Researcher: The target is an archaeal oxoglutarate/iron-dependent oxygenase C-terminal degradation domain-containing protein.

Target sequence: MVDFTITSAWYDSAALAAVNEQLTQERVVQLSSFFIEPLGQLPPAKHLKREERPGFAVRTTGPALLTELWHSLLLADWLAQATAAHWELRSCRHECYGPGDYSLLHDSEVGEQRLLLMYDLTEQPQALNGGHNIFSFADGMQTTCNRETGALVLALLAAGDLECMRYVSKLSSGTVRLEHAQFRQSQPITQ

Starting minibinder: MSESEKKLEDLFDSIMIELARKGDYSKAKELVELLKEVEELFEAGGPEEIADIAMEILEERFRN

Predicted structure:
């Protein structure tokens, strides 16, 4: 069984404050070595389905490998400390992008602010050309997150914000592997 | 990777984001197919000018 223990440095009050500040100002943060043990020895993904929607998304997806983590109180409590808000899981999945794959998912629907989490399981990120995430925010800001095994990316997204997977060159010898989870802000119990 | 190839990739990414923001999936599909064709030519040892030609096509067809 994979150990979901968060690296102790990410519980330091200074680290939590820095995460909160960066999410508030930049809306994206990448946290290296988020868990004590790397998750790179997870069992093979099963029930993967090919999505072929040219111009929109060309990729392979399936059930999340880390469902227990995404539903855990451990993660929910850490998110509350890092964001000063409460979040509940809305969806999670496993994503694979091989040579030639991409995603141009435009989140144009009007809705509540969402928290996106992506945990990077890519084994050889240096073997890729492309395959980084591009965040293009409605106000014109843009941020790139490069592949980094064992890193957790947090992104605060709202209507009009775009998260893309940059086209993986078909000359690449690697495959992007991500755990992808979206959270919705829950109402605080203020009676 | 050459300077021209890097410039081509930067231009491609910029146009891809613009098309994704507009929701123009037909044009986004055409753009990706063009890049795949260019990569096939590079793999086959095509001339160095291919990147410059591809950038001209990107500017004419996909910039408004």
């Amino acid at each position: 069984m994979v150990d979901f223990t968060i690296t102790s440095a990410w519980y330091d009050s200074a680290a939590l404050a820095a995460v909160n500040e960066q999410l508030t100002q930049e809306r994206v943060v990448q946290l290296s070595s988020f868990f004590i043990e790397p998750l790179g020895q997870l069992p093979p993904a099963k029930h993967l389905k090919r999505e072929e929607r040219p111009g929109f998304a060309v990729r392979t997806t399936g059930p999340a490998l880390l469902t227990e983590l995404w539903h855990s109180l451990l993660l929910a409590d850490w998110l509350a400390q890092a964001t000063a808000a409460h979040w509940e899981l809305r969806s999670c999945r496993h994503e694979c992008y091989g040579p030639g794959d991409y995603s141009l998912l435009h989140d144009s629907e009007v809705g509540e602010q969402r928290l996106l989490l992506m945990y990077d399981l890519t084994e050889q990120p240096q073997a890729l050309n492309g395959g980084h995430n591009i965040f293009s925010f409605a106000d014109g800001m843009q941020t790139t997150c490069n592949r980094e095994t064992g890193a957790l990316v947090l992104a605060l997204l709202a209507a009009g914000d775009l998260e893309c997977m940059r086209y993986v060159s078909k000359l690449s010898s690697g495959t992007v592997r991500l755990e992808h989870a979206q959270f919705r802000q829950s109402q605080p119990i203020t009676q | 990777m050459s300077e021209s190839e890097k410039k081509l990739e930067d231009l491609f990414d910029s146009i891809m984001i613009e098309l994704a923001r507009k929701g123009d999936y037909s044009k986004a599909k055409e753009l990706v197919e063009l890049l795949k064709e260019v990569e096939e030519l590079f793999e086959a040892g095509g001339p160095e000018e291919i990147a410059d030609i591809a950038m001209e096509i990107l500017e004419e067809r996909f910039r408004n």

Modeller: All structures and binding effects discussed here are computed, not measured.

Researcher: What does S26→K + K36→S do in the binder's second helix?

Modeller: The variant is computed to be neutral. Position 26 stays clear of the target. K36 lies against target Y167, whereas serine hydrogen-bonds to target K170, and binder I17 and A20 lose touch with target L162. Gains and losses may cancel, and the starting design remains the parent.

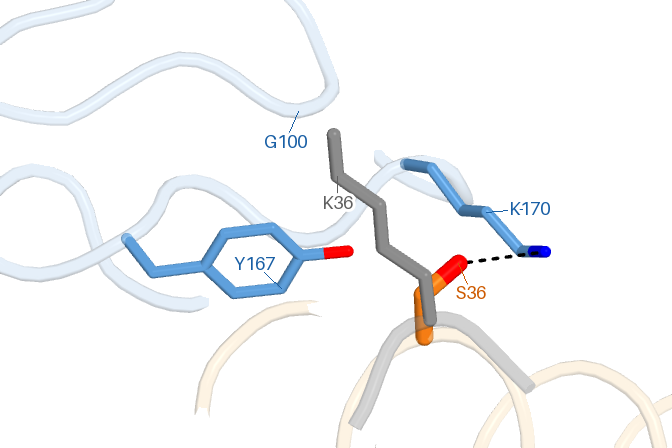
Binder K36→S near target Y167 and K170, with the old side chain gray, the new one orange and target residues blue. Only one of the repeated predictions is pictured each time, with dashes for its possible hydrogen bonds; some don't hold up in repeat predictions, and the text doesn't count them.

Researcher: And R21→Q + E39→M, one in each of the first two helices?

Modeller: That is far less likely to bind, by the model, with no reliable placement on the target. In the parent, R21 hydrogen-bonds to target S136 and G160, and E39 to target Y167, S169 and K170. Glutamine has less reach and methionine lacks the carboxylate, so both polar anchors may suffer.

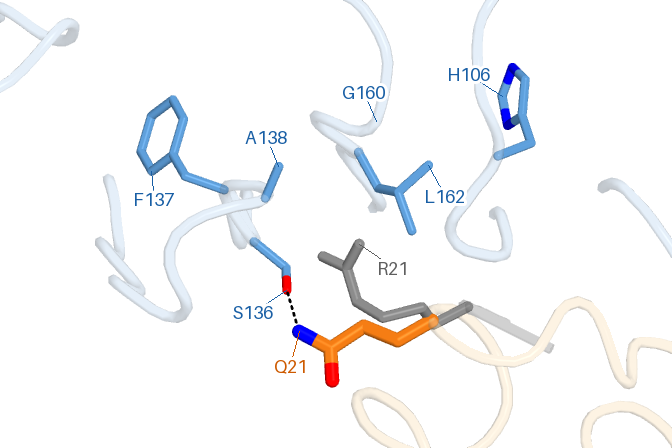
Binder R21→Q with target S136, G160 and L162.

Researcher: What about swapping acids for amides, with D13→N + E39→Q?

Modeller: The pair is computed to be strongly unfavorable, and the binding position becomes uncertain. D13, in the first helix, forms a salt bridge with target R166, while E39 bonds to the target's Y167–K170 loop. Amides keep the shape, which suggests that charge matters at one or both sites.

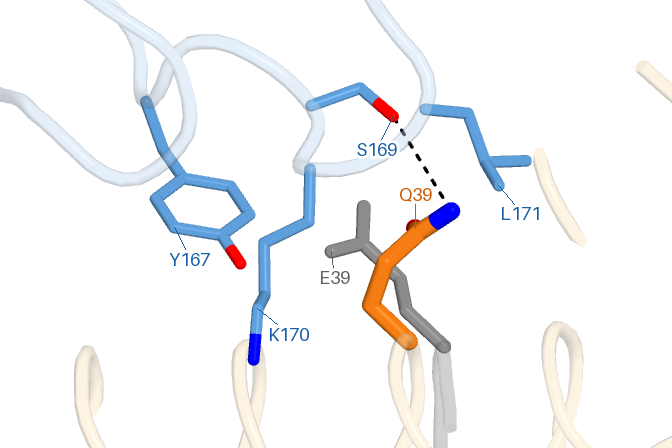
Binder E39→Q beside target Y167, S169 and K170.

Researcher: How does R21→Q + Y25→Q fare?

Modeller: By the model, it is less likely to bind. Q21 retains a hydrogen bond to target S136 but loses arginine's bonds to the backbone of S136 and G160. In the second helix, Q25 trades the ring's contact with target G55 and F56 for a bond to the target's L105 backbone, which apparently does not compensate.

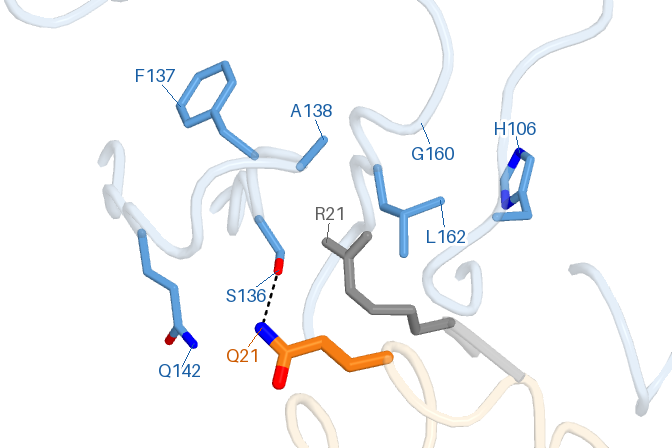
Binder R21→Q among target S136, F137 and G160.

Researcher: What happens with E9→R + E40→A?

Modeller: The computed effect is very unfavorable, leaving no trustworthy model of the complex. E9, in the first helix, only grazes target N129 and R166, but arginine there could repel R166. Alanine at 40, in the second helix, removes a salt bridge to target K170. Either could be responsible.

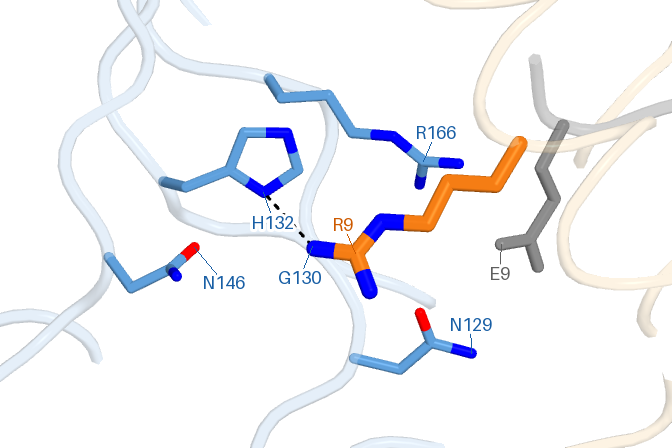
Binder E9→R near target N129 and R166.

Researcher: And V32→I + E49→V?

Modeller: This is about as likely to bind as the parent, by the model, and is not carried forward. Isoleucine in the second helix rests against target Y102 and Y167 just as valine does, so the rings seem to tolerate an extra carbon. Position 49, in the third helix, makes no lasting contact either way.

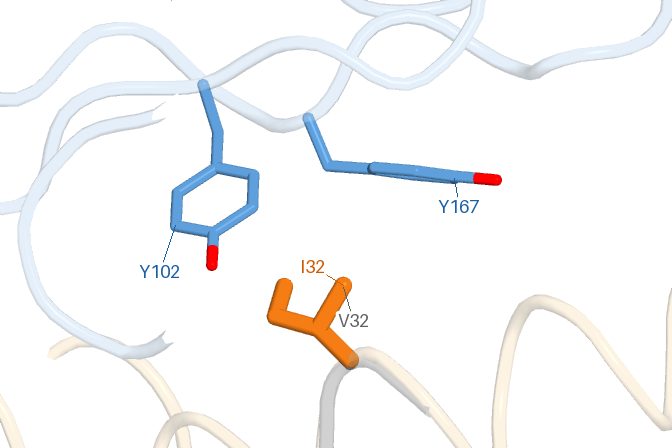
Binder V32→I with target Y102 and Y167.

Researcher: What does the model make of E9→K + K36→Y?

Modeller: It is computed to be unfavorable. K9 only brushes target H132 and R166, bringing like charges near each other. Y36 touches target Y167 and K170, but binder E40 loses its salt bridge to K170, and binder I17 leaves target L162. New hydrogen bonds from binder D13 to target H132 and binder R21 to the target's F137 backbone seem insufficient to offset this.

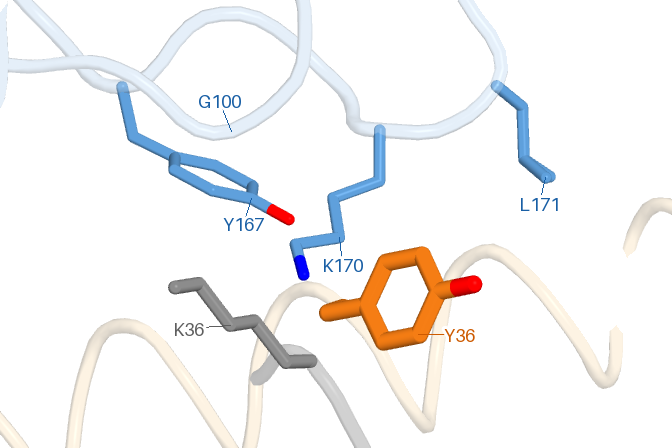
Binder K36→Y near target Y167 and K170.

Researcher: How about the neighboring changes L35→P + K36→H?

Modeller: Binding becomes much less likely, by the model, which finds no convincing arrangement. Both original residues lean on target Y167. Proline lacks the backbone hydrogen a helix needs and may distort the second helix here, though histidine's part cannot be separated.

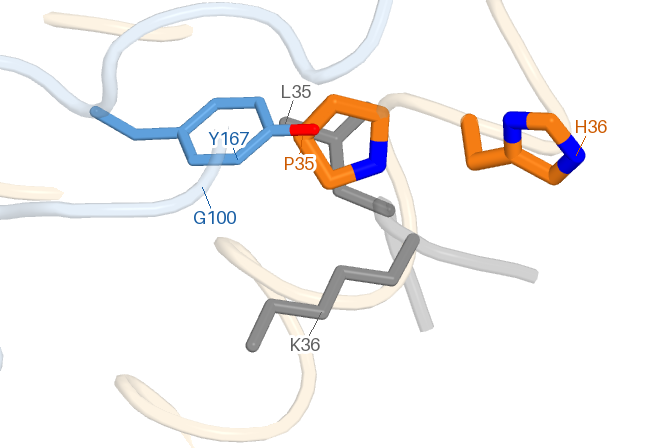
Binder L35→P + K36→H with target G100 and Y167.

Researcher: And I17→L + R21→M in the first helix?

Modeller: Together they are computed to be highly unfavorable, with no dependable docking. I17 sits against target I134 and L162, where leucine's different branching might fit less well. Methionine cannot donate arginine's hydrogen bonds to target S136 and G160. Every replacement of R21 so far accompanies a decline, though always alongside another change.

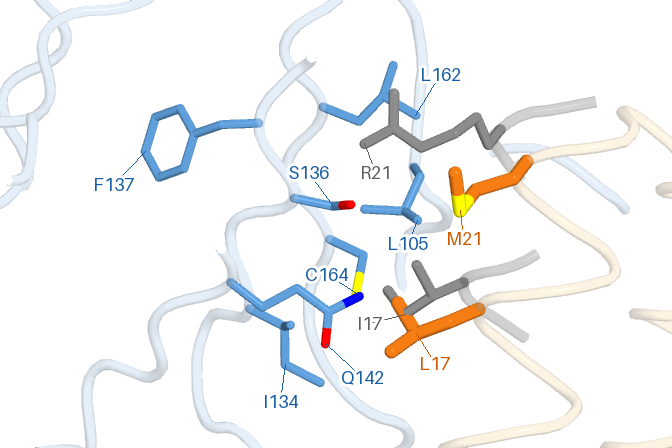
Binder I17→L + R21→M facing target I134, S136 and L162.

Researcher: What comes of E9→N + A28→Q?

Modeller: This variant is more likely to bind, by the model, and becomes the parent. Where glutamate only skims the surface, the shorter, neutral N9 hydrogen-bonds to target N129 and R166. In the second helix, A28 touches target G55, whereas Q28 reaches target L104 and bonds to the L105 backbone. Both amides find partners, so either may help.

Nearby contacts shift too. Binder I17, A20 and Y25 meet target Q142, L105 and H106 respectively, while I17 and A20 leave target L162 and binder M16 leaves target L104.

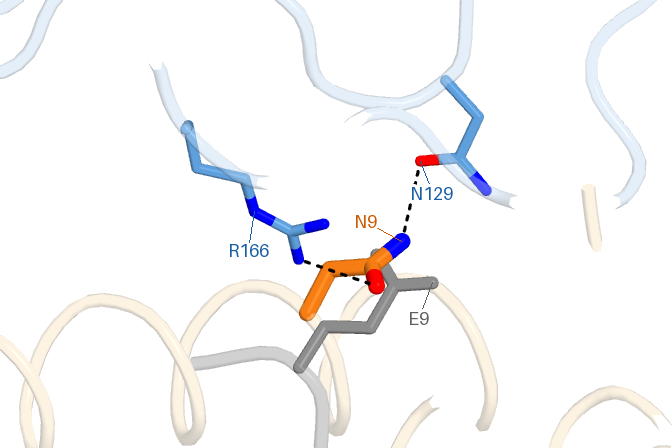
Binder E9→N with target N129 and R166.

Researcher: On that parent, what does M16→L + E40→D do?

Modeller: It is computed to be favorable, and both changes are kept. M16, in the first helix, now makes only glancing contact with target L104 and L105, while leucine settles against L105. Binder Y25 and Q28 also close onto that residue. The shorter D40 preserves the salt bridge to target K170. A snugger fit around L105 is a plausible cause, though neither change appears alone.

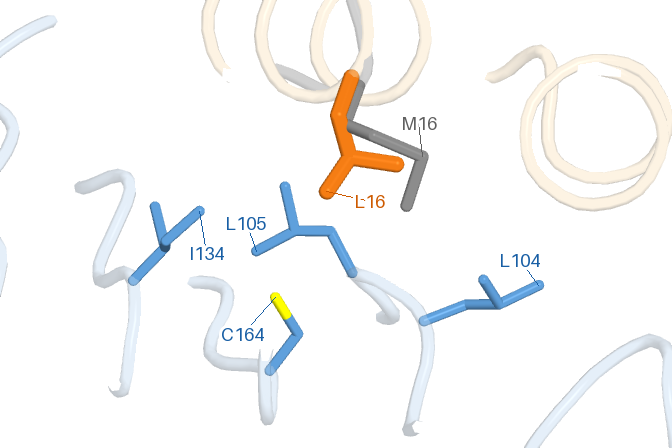
Binder M16→L beside target L104 and L105.

Researcher: And A20→G + K36→S?

Modeller: By the model, this is more likely to bind, making it the new parent. Glycine in the first helix gives up most of alanine's contact with target L105, and binder Y25 leaves L105 too. The space may help binder R21, which moves from target G140 to bond with the backbone of S136 and G160 and lie along L162.

S36 gives up lysine's contact with target Y167, keeps a backbone hydrogen bond to target K170 and adds one through its hydroxyl. The earlier variant with K36→S is neutral, so the gain may depend on G20 or the altered parent.

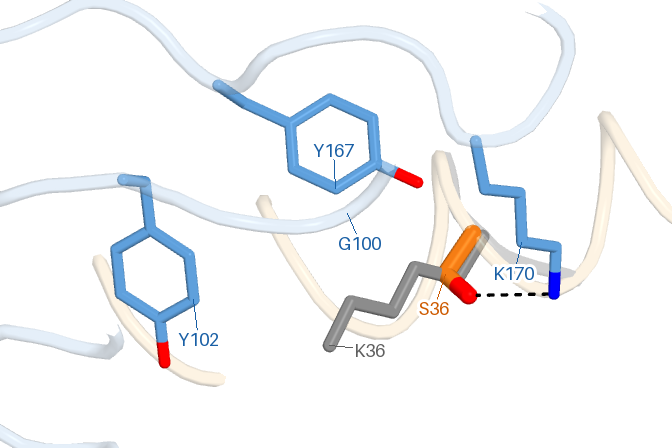
Binder K36→S with target Y167 and K170.

Researcher: What about F12→Y + L35→Q?

Modeller: The result is computed to be unfavorable, so the parent stays. F12, in the first helix, nestles against target R166 and Y167, but tyrosine keeps only a faint contact with R166. Q35 still touches target Y167, with a more polar side chain than leucine. Both changes add polarity to a patch that seems to prefer nonpolar partners.

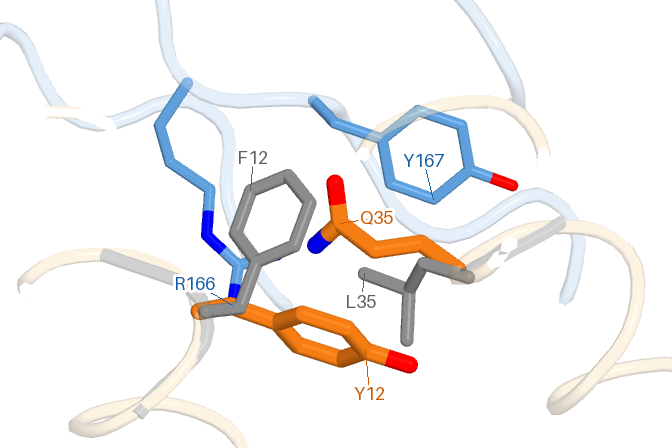
Binder F12→Y + L35→Q near target R166 and Y167.

Researcher: How does K6→R + E39→D compare?

Modeller: It is computed to be roughly neutral and is not kept. Position 6, in the first helix, has no stable target contact with either residue. D39 preserves the hydrogen bonds to target Y167, S169 and K170, although it fits less closely and a few other contacts lapse, including binder F42 with target L171. The carboxylate may matter more than the length.

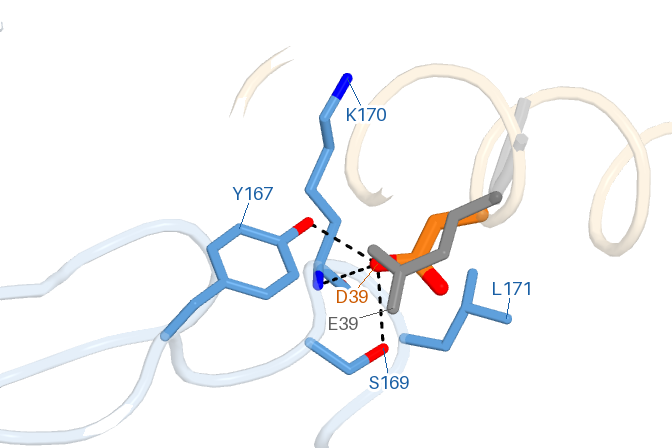
Binder E39→D with target Y167, S169, K170 and L171.

Researcher: And F12→E + E39→W?

Modeller: That variant is far less likely to bind, by the model. E12 gains a salt bridge with target R166 but loses the ring's contact with Y167. W39 forfeits all of glutamate's hydrogen bonds to the target loop and merely grazes R166. Binder D13 also loses target H132 and I134, and new contacts from binder I17 and R21 around target S136 apparently cannot make up for it.

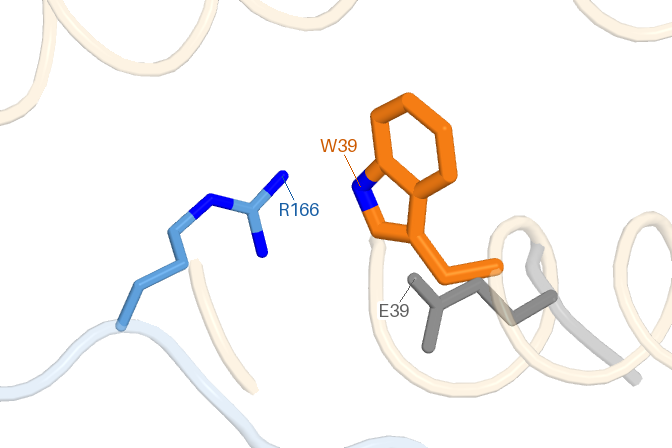
Binder E39→W near target R166, with the old binder laid onto the new pose.

Researcher: Which design is best overall?

Modeller: The one carrying E9→N + M16→L + A20→G + A28→Q + K36→S + E40→D. It is far more likely to bind than the starting design, by the model, and its interface is predicted with confidence.

Final sequence: MSESEKKLNDLFDSILIELGRKGDYSKQKELVELLSEVEDLFEAGGPEEIADIAMEILEERFRN

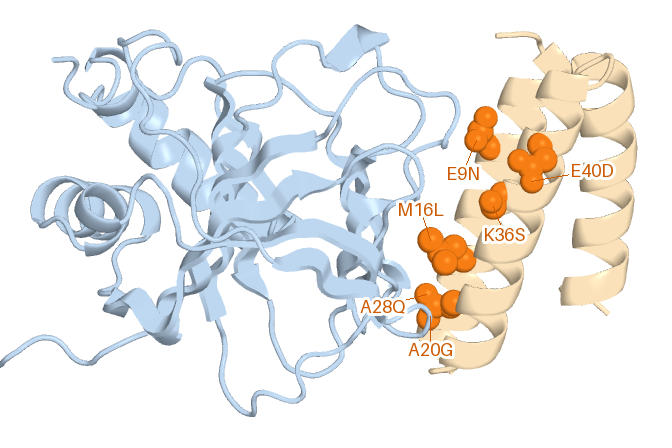
The final complex, with the target pale blue, the binder pale orange and side chains that differ from the start as orange spheres.

Researcher: What does this target want from a binder?

Modeller: The predictions favor polar anchors around a nonpolar center, though the changes come in pairs, so individual roles are inferred. The anchors are an acid at binder position 13 for target R166, arginine at 21 for the S136 and G160 backbone, and acids at 39 and 40 for the Y167–K170 loop. Between them, binder F12, L35 and valine or isoleucine at 32 cover target Y167, while binder L16, I17 and Y25 meet target L104, L105 and I134.

The favored design also has amides at binder positions 9 and 28, bonding to target R166 and the L105 backbone, and small residues at 20 and 36. The predictions argue against positive charge at 9, polar replacements at 12 and 35, proline within the second helix, and giving up the arginine or the anchoring acids.